The target is the fibronectin type-III domain of human receptor-type tyrosine-protein phosphatase beta: PASVSHLRGSNRNTTDSLWFNWSPASGDFDFYELILYNPNGTKKENWKDKDLTEWRFQGLVPGRKYVLWVVTHSGDLSNKVTAESRTA

The starting antibody Fv, numbered sequentially along each chain, was: VH: QVQLVQSGAEVKKPGSSVKVSCKASGYTFDDYEISWVRQAPGQGLEYLGIILPLLGIANYNEKFKGRVTITADKSTSTAYMELSSLRSEDTAVYYCARQPPGLYPTKDNDFVWGQGTMVTVSS VL: DVVMTQSPLSLPVTLGQPASISCRSSQSLDYYYGNYNLYWFQQRPGQSPRRLIYKASSRASGVPDRFSGSGSGTDFTLKISRVEAEDVGVYYCMQKGENGLTFGQGTKLEIK

Predicted starting complex, target first:
Amino acid sequence: PASVSHLRGSNRNTTDSLWFNWSPASGDFDFYELILYNPNGTKKENWKDKDLTEWRFQGLVPGRKYVLWVVTHSGDLSNKVTAESRTA
Amino acid sequence: QVQLVQSGAEVKKPGSSVKVSCKASGYTFDDYEISWVRQAPGQGLEYLGIILPLLGIANYNEKFKGRVTITADKSTSTAYMELSSLRSEDTAVYYCARQPPGLYPTKDNDFVWGQGTMVTVSS
Amino acid sequence: DVVMTQSPLSLPVTLGQPASISCRSSQSLDYYYGNYNLYWFQQRPGQSPRRLIYKASSRASGVPDRFSGSGSGTDFTLKISRVEAEDVGVYYCMQKGENGLTFGQGTKLEIK
Repeated sequence: PASVSHLRGSNRNTTDSLWFNWSPASGDFDFYELILYNPNGTKKENWKDKDLTEWRFQGLVPGRKYVLWVVTHSGDLSNKVTAESRTA
Repeated sequence: QVQLVQSGAEVKKPGSSVKVSCKASGYTFDDYEISWVRQAPGQGLEYLGIILPLLGIANYNEKFKGRVTITADKSTSTAYMELSSLRSEDTAVYYCARQPPGLYPTKDNDFVWGQGTMVTVSS
Repeated sequence: DVVMTQSPLSLPVTLGQPASISCRSSQSLDYYYGNYNLYWFQQRPGQSPRRLIYKASSRASGVPDRFSGSGSGTDFTLKISRVEAEDVGVYYCMQKGENGLTFGQGTKLEIK
């Protein structure tokens, strides 16, 4: 499957949240898997409908860099893209 | 073609440290997680921690937090596990294993295990 | 933390007969999108483990169809319909969570 495009994050002037948005993956696929890596090695995972183009992660630590993997799943096949953002 | 080749056996005294290496080949090192698992003689498998080399981010089994350090060198495609303050009960075979990131398994995202590294802690 | 409990721990089997291994988790495993974070691994004598089953019931590539997995929630089973000599080894269930891996104690399968 294709990956999402234009993946980018923003803190929207908050200290404990990050919004990530993207353009939908082209072609047919089943769903996205979102994996947010915390600066201390802990990861958060979330499963999303293929129609979603944005997600807000809450409860984050201020002033810290986070990295999001957006994985497009189609059956047993996948593709991924990453982006990073920092809380305020 | 995917291979994880680990460093050789080690004999250590109590209170010392050991650092085991795991050199990966046959895939894009940055795209997969490397976990570390140990197996004491005649015993089962025990998880130590995991790293995503792309990010250098590691996560540890709470039992070993403070004693284990997991790192990766992207330039050499090599992961490392260091265990400090060794005791006799740390005697085990230490394995590295490649696994896909995330919780959603696929048929083609197989775990690939290294050959194991025997670490013996004796006085 | 999730605890994985296998039974039996030792399983002597007559060649050609079926074998069954149970695995119980202390917490319900996630089943979003058909995903039970439950694996079965085989470790032959002197070898590293290999994946047999993922998602509780899906066979990994190259695994013979005499191996099957089943179960949901907290209770899972690995079955071998006809044990062959190369099946000797230790079998582990494992769950993969956000914060790592948890293995069962292992079941040693031997030909009697």

Every structure and binding outcome here was computed, and none was measured.

## Step 1: The CDR-H3 tip

Scoring of H:p.Leu103Phe, H:p.Tyr104Met and L:p.Asn99Asp placed predicted binding about level with the start, which remained the working design. (H: and L: mark the binder's heavy and light chains; unprefixed residues are the target's.) H:Phe103 kept a backbone hydrogen bond to Glu33 but lost one to Glu45. H:Met104 held Trp47 and His73 but released Phe31, while L:Asp99 made no lasting contact.

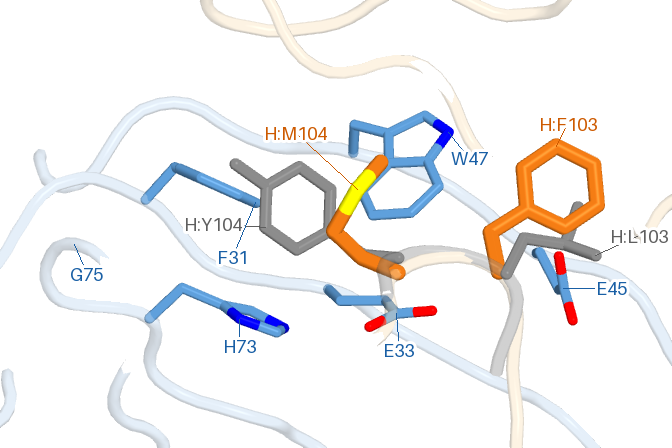
H:p.Tyr104Met and H:p.Leu103Phe, old side chains gray and new ones orange, with target Phe31, Glu45 and Trp47 in blue. Here and below, any dashes link polar atoms that lie close in one sampled model; a bond that most other predictions lack is treated as absent in the text.

## Step 2: A charge reversal

H:p.Glu33Lys and L:p.Tyr33Phe were evaluated together, and the prediction was strongly unfavorable. H:Glu33 had hydrogen-bonded to Tyr37 and formed a salt bridge with Lys43, while L:Tyr33 had rested on Phe31. The variant could not be placed reliably, so repulsion from Lys43 is only a plausible explanation.

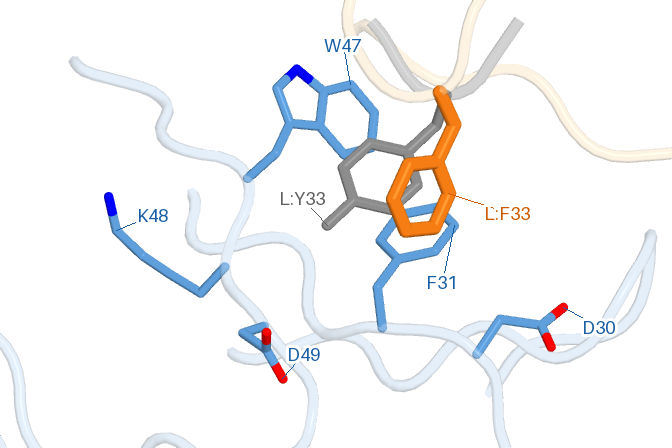
L:p.Tyr33Phe with target Phe31 and Trp47.

## Step 3: Along CDR-H3

Predicted binding under H:p.Pro100Asp, H:p.Tyr104Phe and H:p.Thr106Ser improved, and all three were kept. H:Phe104 retained Phe31 and His73 but not Trp47, H:Ser106 loosened from Asp76, and H:Asp100 had no stable partner. Lys80 traded its salt bridge with H:Asp31 for a hydrogen bond with H:Tyr32. These contacts did not clearly explain the gain.

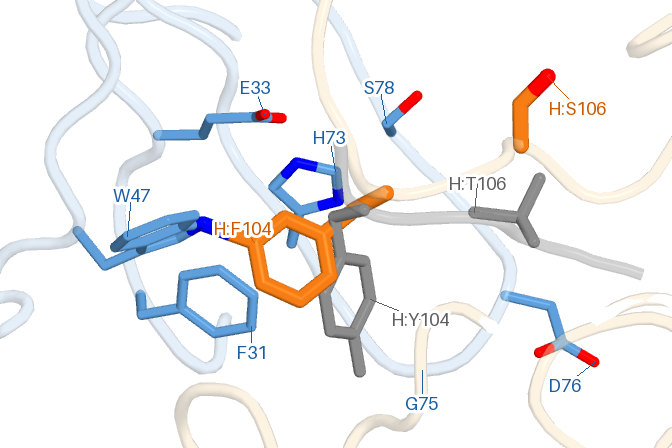
H:p.Tyr104Phe and H:p.Thr106Ser with target Phe31, His73 and Asp76.

## Step 4: A ring for a glycine

Scoring put H:p.Gly102Phe with L:p.Asn35Gln below the working design in predicted binding. Where glycine had skimmed the surface, the ring pressed against Ile35, Trp69, Val71 and Lys80, and H:Tyr32 lost Lys80. L:Gln35 stayed unengaged. The loop may need glycine's small size or flexibility.

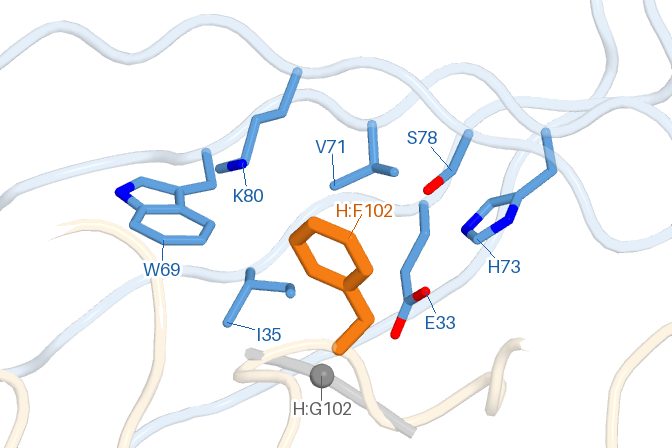
H:p.Gly102Phe with target Ile35, Trp69, Val71 and Lys80.

## Step 5: An acid and a ring in CDR-H2

For H:p.Leu55Asp with H:p.Ile57Phe, the computed call was unfavorable. H:Phe57 exchanged isoleucine's contacts with Asn40 and Gly41 for Tyr37, Asn38 and Pro39. H:Asp55 only grazed Tyr37 and Val67, where leucine had packed. A charge probably suited this greasy patch poorly.

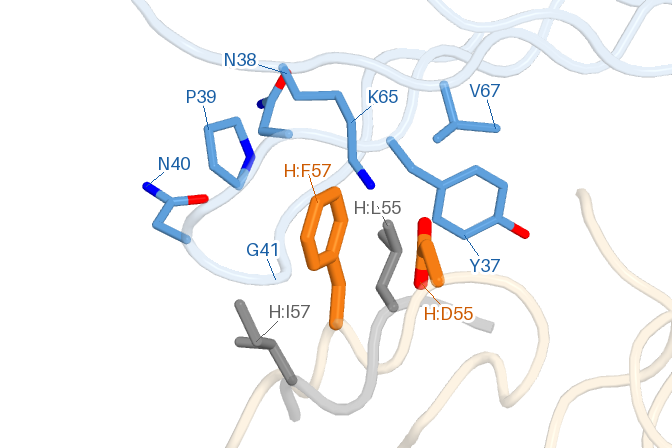
H:p.Ile57Phe and H:p.Leu55Asp with target Tyr37, Pro39 and Val67.

## Step 6: Lysine and tyrosine in CDR-H3

Modelled binding under H:p.Leu103Lys and H:p.Ser106Tyr was severely impaired. H:Lys103 formed no salt bridge with the nearby acids and lost the backbone hydrogen bond to Glu45. H:Tyr106 leaned on Ser78, and H:Tyr32 let go of Lys80. Either edit could have unsettled the loop.

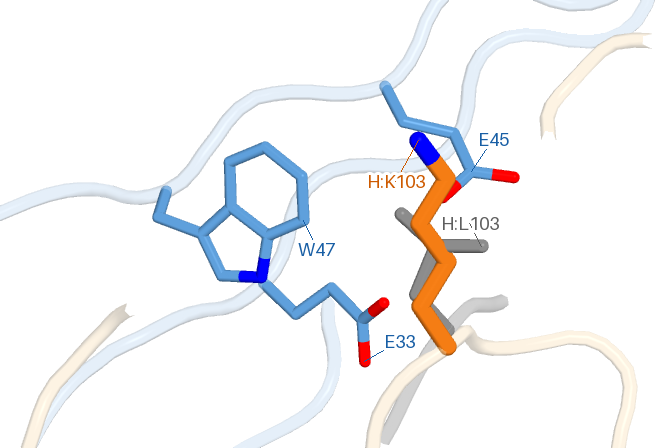
H:p.Leu103Lys with target Glu33, Glu45 and Trp47.

## Step 7: Around Tyr37 and Val67

Scoring of H:p.Glu33Asp, H:p.Leu54Phe and H:p.Leu55His predicted weaker binding than the working design. H:Asp33 kept the Lys43 salt bridge but was apparently too short to hydrogen-bond to Tyr37. H:Phe54 settled against Val67 and Trp69, while H:His55 lost Val67.

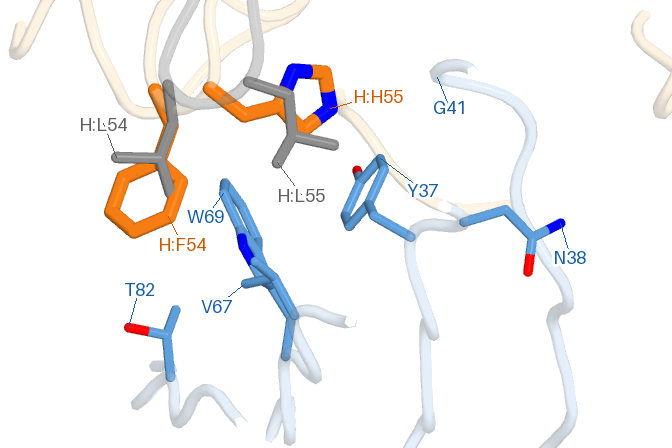
H:p.Leu55His and H:p.Leu54Phe with target Tyr37, Val67 and Trp69.

## Step 8: One leucine out, another in

H:p.Leu54Ala and L:p.Asn35Leu were evaluated, and the prediction was unfavorable. Alanine gave up a faint contact with Val67, and L:Leu35 merely brushed Phe31. H:Tyr32 again lost its hydrogen bond to Lys80, so the cost may have been indirect.

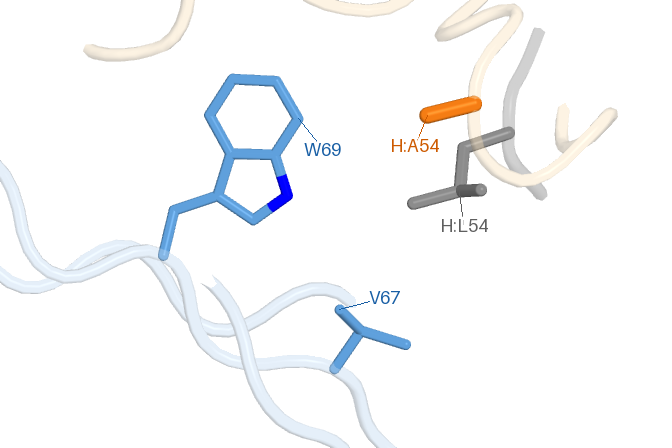
H:p.Leu54Ala with target Val67 and Trp69.

## Step 9: Both CDR2 loops

Predicted binding under H:p.Ile57Asp and L:p.Lys55Tyr was impaired. H:Asp57 lay against Pro39 and Asn40, leaving Gly41. L:Tyr55 found nothing to replace lysine's salt bridge with Asp76, a likely contributor to the drop.

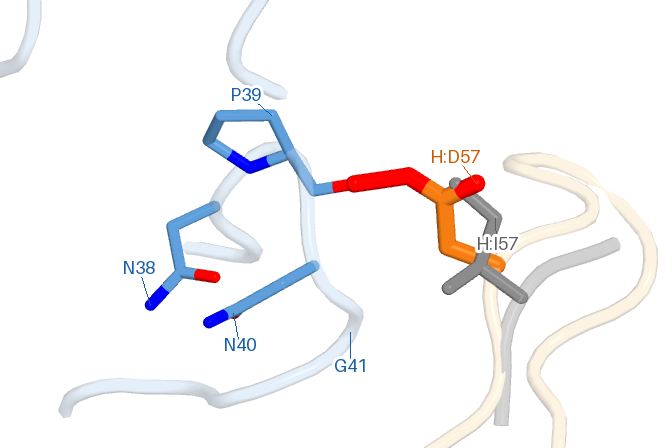
H:p.Ile57Asp with target Pro39, Asn40 and Gly41.

## Step 10: An alanine and a ring in CDR-H2

Scoring placed H:p.Leu55Ala with H:p.Ile57Phe above the working design in predicted binding, and both were carried forward. H:Phe57 spread across Tyr37, Asn38, Pro39, Lys65 and Val67, taking over the patch H:Leu55 had covered. Only H:Ala55 distinguished this variant from step 5, suggesting that a small, neutral neighbor suited the ring better than aspartate did.

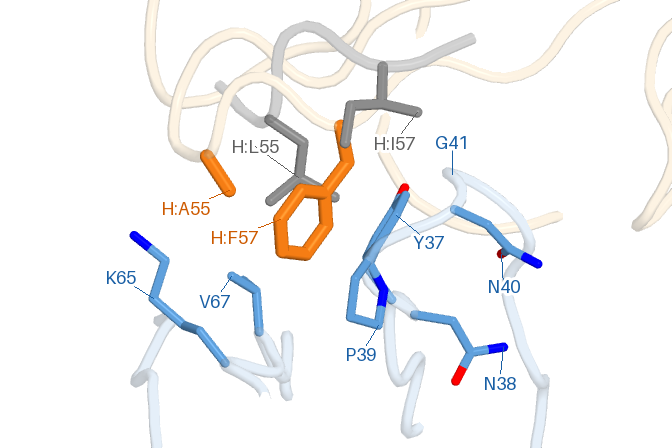
H:p.Ile57Phe and H:p.Leu55Ala with target Tyr37, Lys65 and Val67.

## Step 11: Leucine and arginine

For H:p.Ala55Leu with H:p.Phe104Arg, the computed call was strongly unfavorable. H:Arg104 hydrogen-bonded to His73 but gave up the ring's current partners Phe31 and Trp47, and both backbone hydrogen bonds to Glu33 vanished. H:Leu55 regained Val67 as H:Phe57 lost Lys65. Arginine was probably a poor match for the aromatic patch, though leucine may have shared the blame.

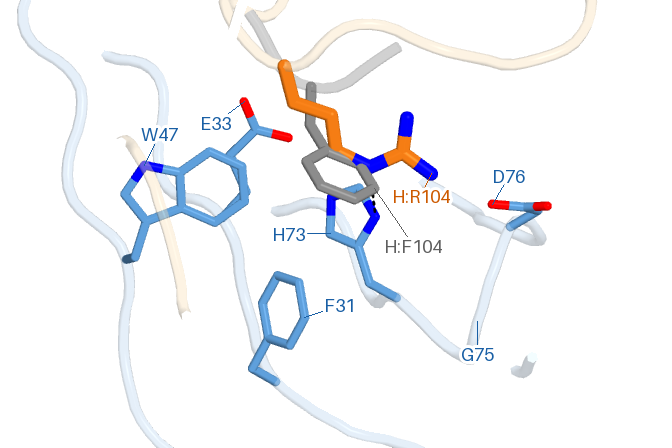
H:p.Phe104Arg with target Phe31, Glu33, Trp47 and His73.

## Step 12: Two CDR-L1 asparagines

Modelled binding under L:p.Asn35Pro and L:p.Asn37Ser improved, and both joined the working design. Neither position held the target before or after, so they may have reshaped the loop. Contact with Trp47 passed from L:Tyr31 and L:Tyr32 to L:Tyr33 and L:Tyr36, and L:Tyr36 gained a hydrogen bond to Glu45.

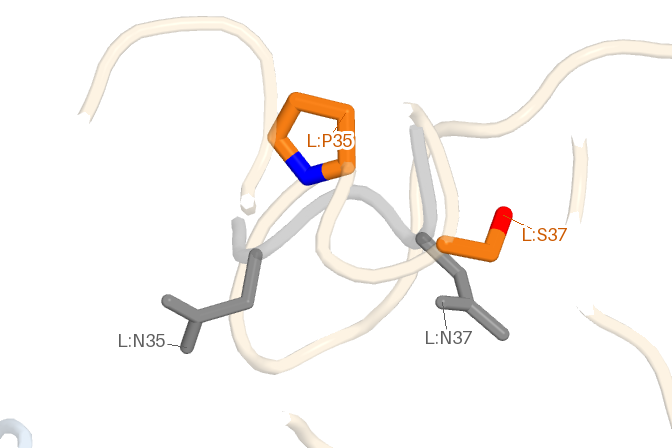
L:p.Asn35Pro and L:p.Asn37Ser, with no target residue near enough to draw.

## Step 13: Three loops at once

Scoring of H:p.Leu54Trp, L:p.Lys55Asn and L:p.Gly97Tyr put predicted binding far below the working design. H:Trp54 added Val67 to leucine's contact with Thr82, while L:Tyr97 found no partner. As in step 9, the Asp76 salt bridge disappeared, and so did one that H:Asp100 had by now formed with Lys80. Those losses plausibly outweighed the extra packing.

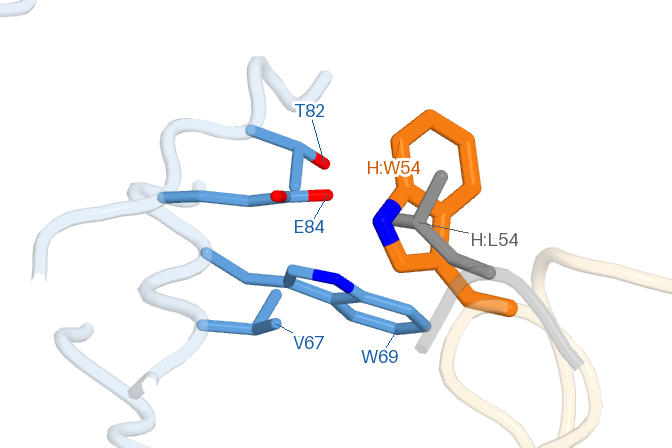
H:p.Leu54Trp with target Val67, Trp69 and Thr82.

## Step 14: CDR-L1 and CDR-L3

L:p.Tyr31Lys and L:p.Gly100Ser were evaluated, the prediction was favorable, and both were kept. L:Lys31 lay against Trp47, which the tyrosine had left; lysine can pair well with an aromatic face. L:Ser100 made no lasting contact, but nearby L:Glu98 gained a salt bridge with Lys44, and L:Asn99 a hydrogen bond to the Lys43 backbone.

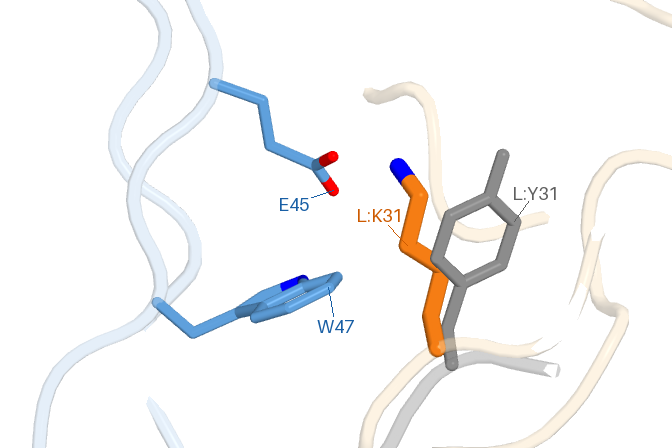
L:p.Tyr31Lys with target Glu45 and Trp47.

## Step 15: Two tryptophans and a methionine

Predicted binding under H:p.Tyr32Trp, H:p.Asp100Trp and L:p.Tyr33Met fell sharply. H:Trp100 replaced the Lys80 salt bridge with packing against Trp69 and Lys80, H:Trp32 was unengaged, and L:Met33 kept Phe31 and Trp47. Although H:Asp31 picked up the salt bridge, the added bulk may have disturbed the fit.

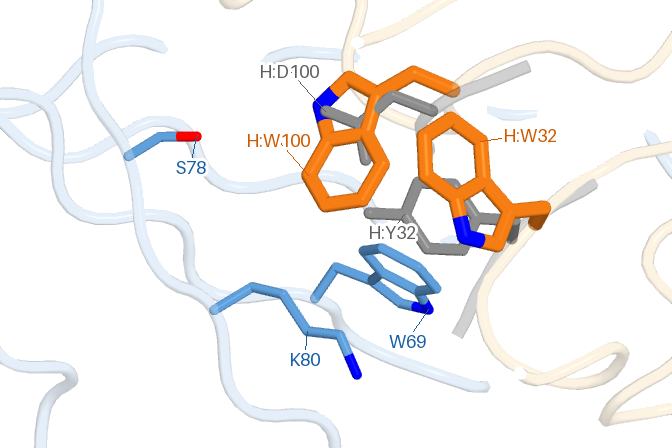
H:p.Asp100Trp and H:p.Tyr32Trp with target Trp69 and Lys80.

## Step 16: Near Glu45 and Ser78

Scoring ranked H:p.Leu103Ile, H:p.Ser106Arg and L:p.Tyr36Phe below the working design in predicted binding. H:Ile103 gained a backbone hydrogen bond to Glu45, but L:Phe36, lacking a hydroxyl, lost its own bond to that residue. H:Arg106 kept serine's hydrogen bond to Ser78 while bringing a probably unwelcome positive charge near Lys80.

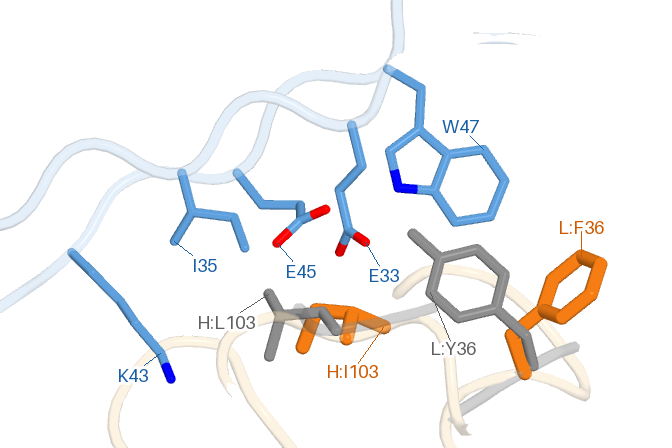
H:p.Leu103Ile and L:p.Tyr36Phe with target Glu33, Glu45 and Trp47.

## Step 17: Near Trp69 and Thr82

For H:p.Asp31Glu with H:p.Leu54Phe, the computed call was roughly neutral, and neither was kept. H:Glu31 met Trp69 as aspartate had, and H:Phe54 touched Val67 as well as Thr82, with no evident net benefit.

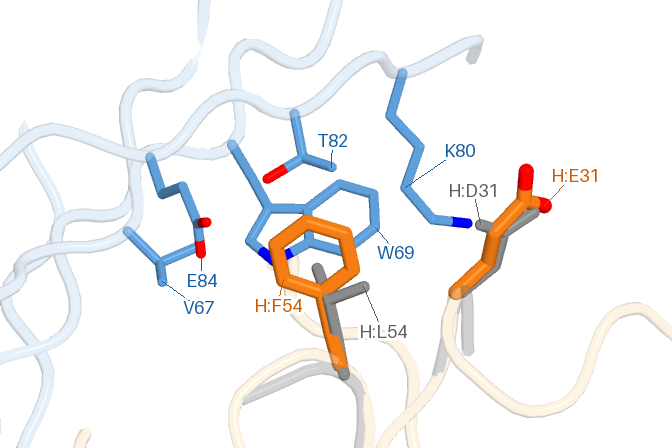
H:p.Leu54Phe and H:p.Asp31Glu with target Val67, Trp69 and Thr82.

## What the predictions favor

The best design combined steps 3, 10, 12 and 14 and was predicted to bind far better than the start: VH: QVQLVQSGAEVKKPGSSVKVSCKASGYTFDDYEISWVRQAPGQGLEYLGIILPLAGFANYNEKFKGRVTITADKSTSTAYMELSSLRSEDTAVYYCARQDPGLFPSKDNDFVWGQGTMVTVSS VL: DVVMTQSPLSLPVTLGQPASISCRSSQSLDKYYGPYSLYWFQQRPGQSPRRLIYKASSRASGVPDRFSGSGSGTDFTLKISRVEAEDVGVYYCMQKGENSLTFGQGTKLEIK

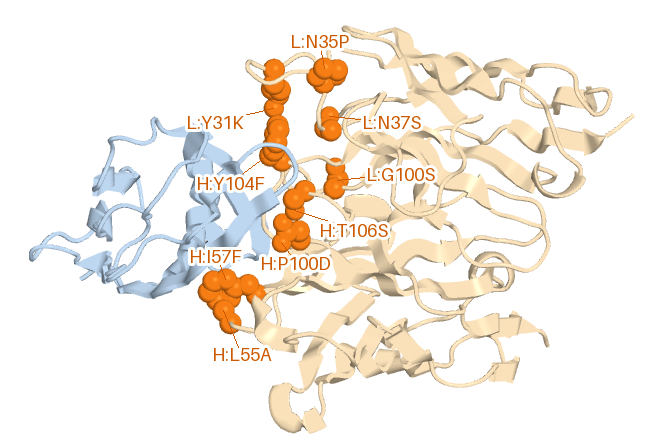
The final complex, with the target pale blue, the binder pale orange and side chains that differ from the start as orange spheres.

In this confidently modelled interface, the predictions favor matched charges: H:Glu33 reaching both Lys43 and Tyr37, H:Asp100 at Lys80, L:Glu98 at Lys44 and L:Lys55 at Asp76. They also favor rings on the aromatic patches, with H:Phe57 on Tyr37 beside a small H:Ala55, H:Phe104 on Phe31 and His73, and the CDR-L1 tyrosines joining L:Lys31 around Trp47. Hydrogen bonds complete the fit, from the H:Leu103 and H:Phe104 backbone to Glu33, from L:Tyr36 to Glu45 and from H:Ser106 to Ser78.

Because edits came in groups, individual warnings are inferences. Still, the predictions argue against removing the partners of Lys43 and Asp76, putting acids in place of H:Ala55 or H:Phe57, or putting positive charges in place of H:Leu103 or H:Phe104. They also favor keeping H:Gly102 and H:Ser106 small, since designs with bulkier residues there fared worse even when they added packing.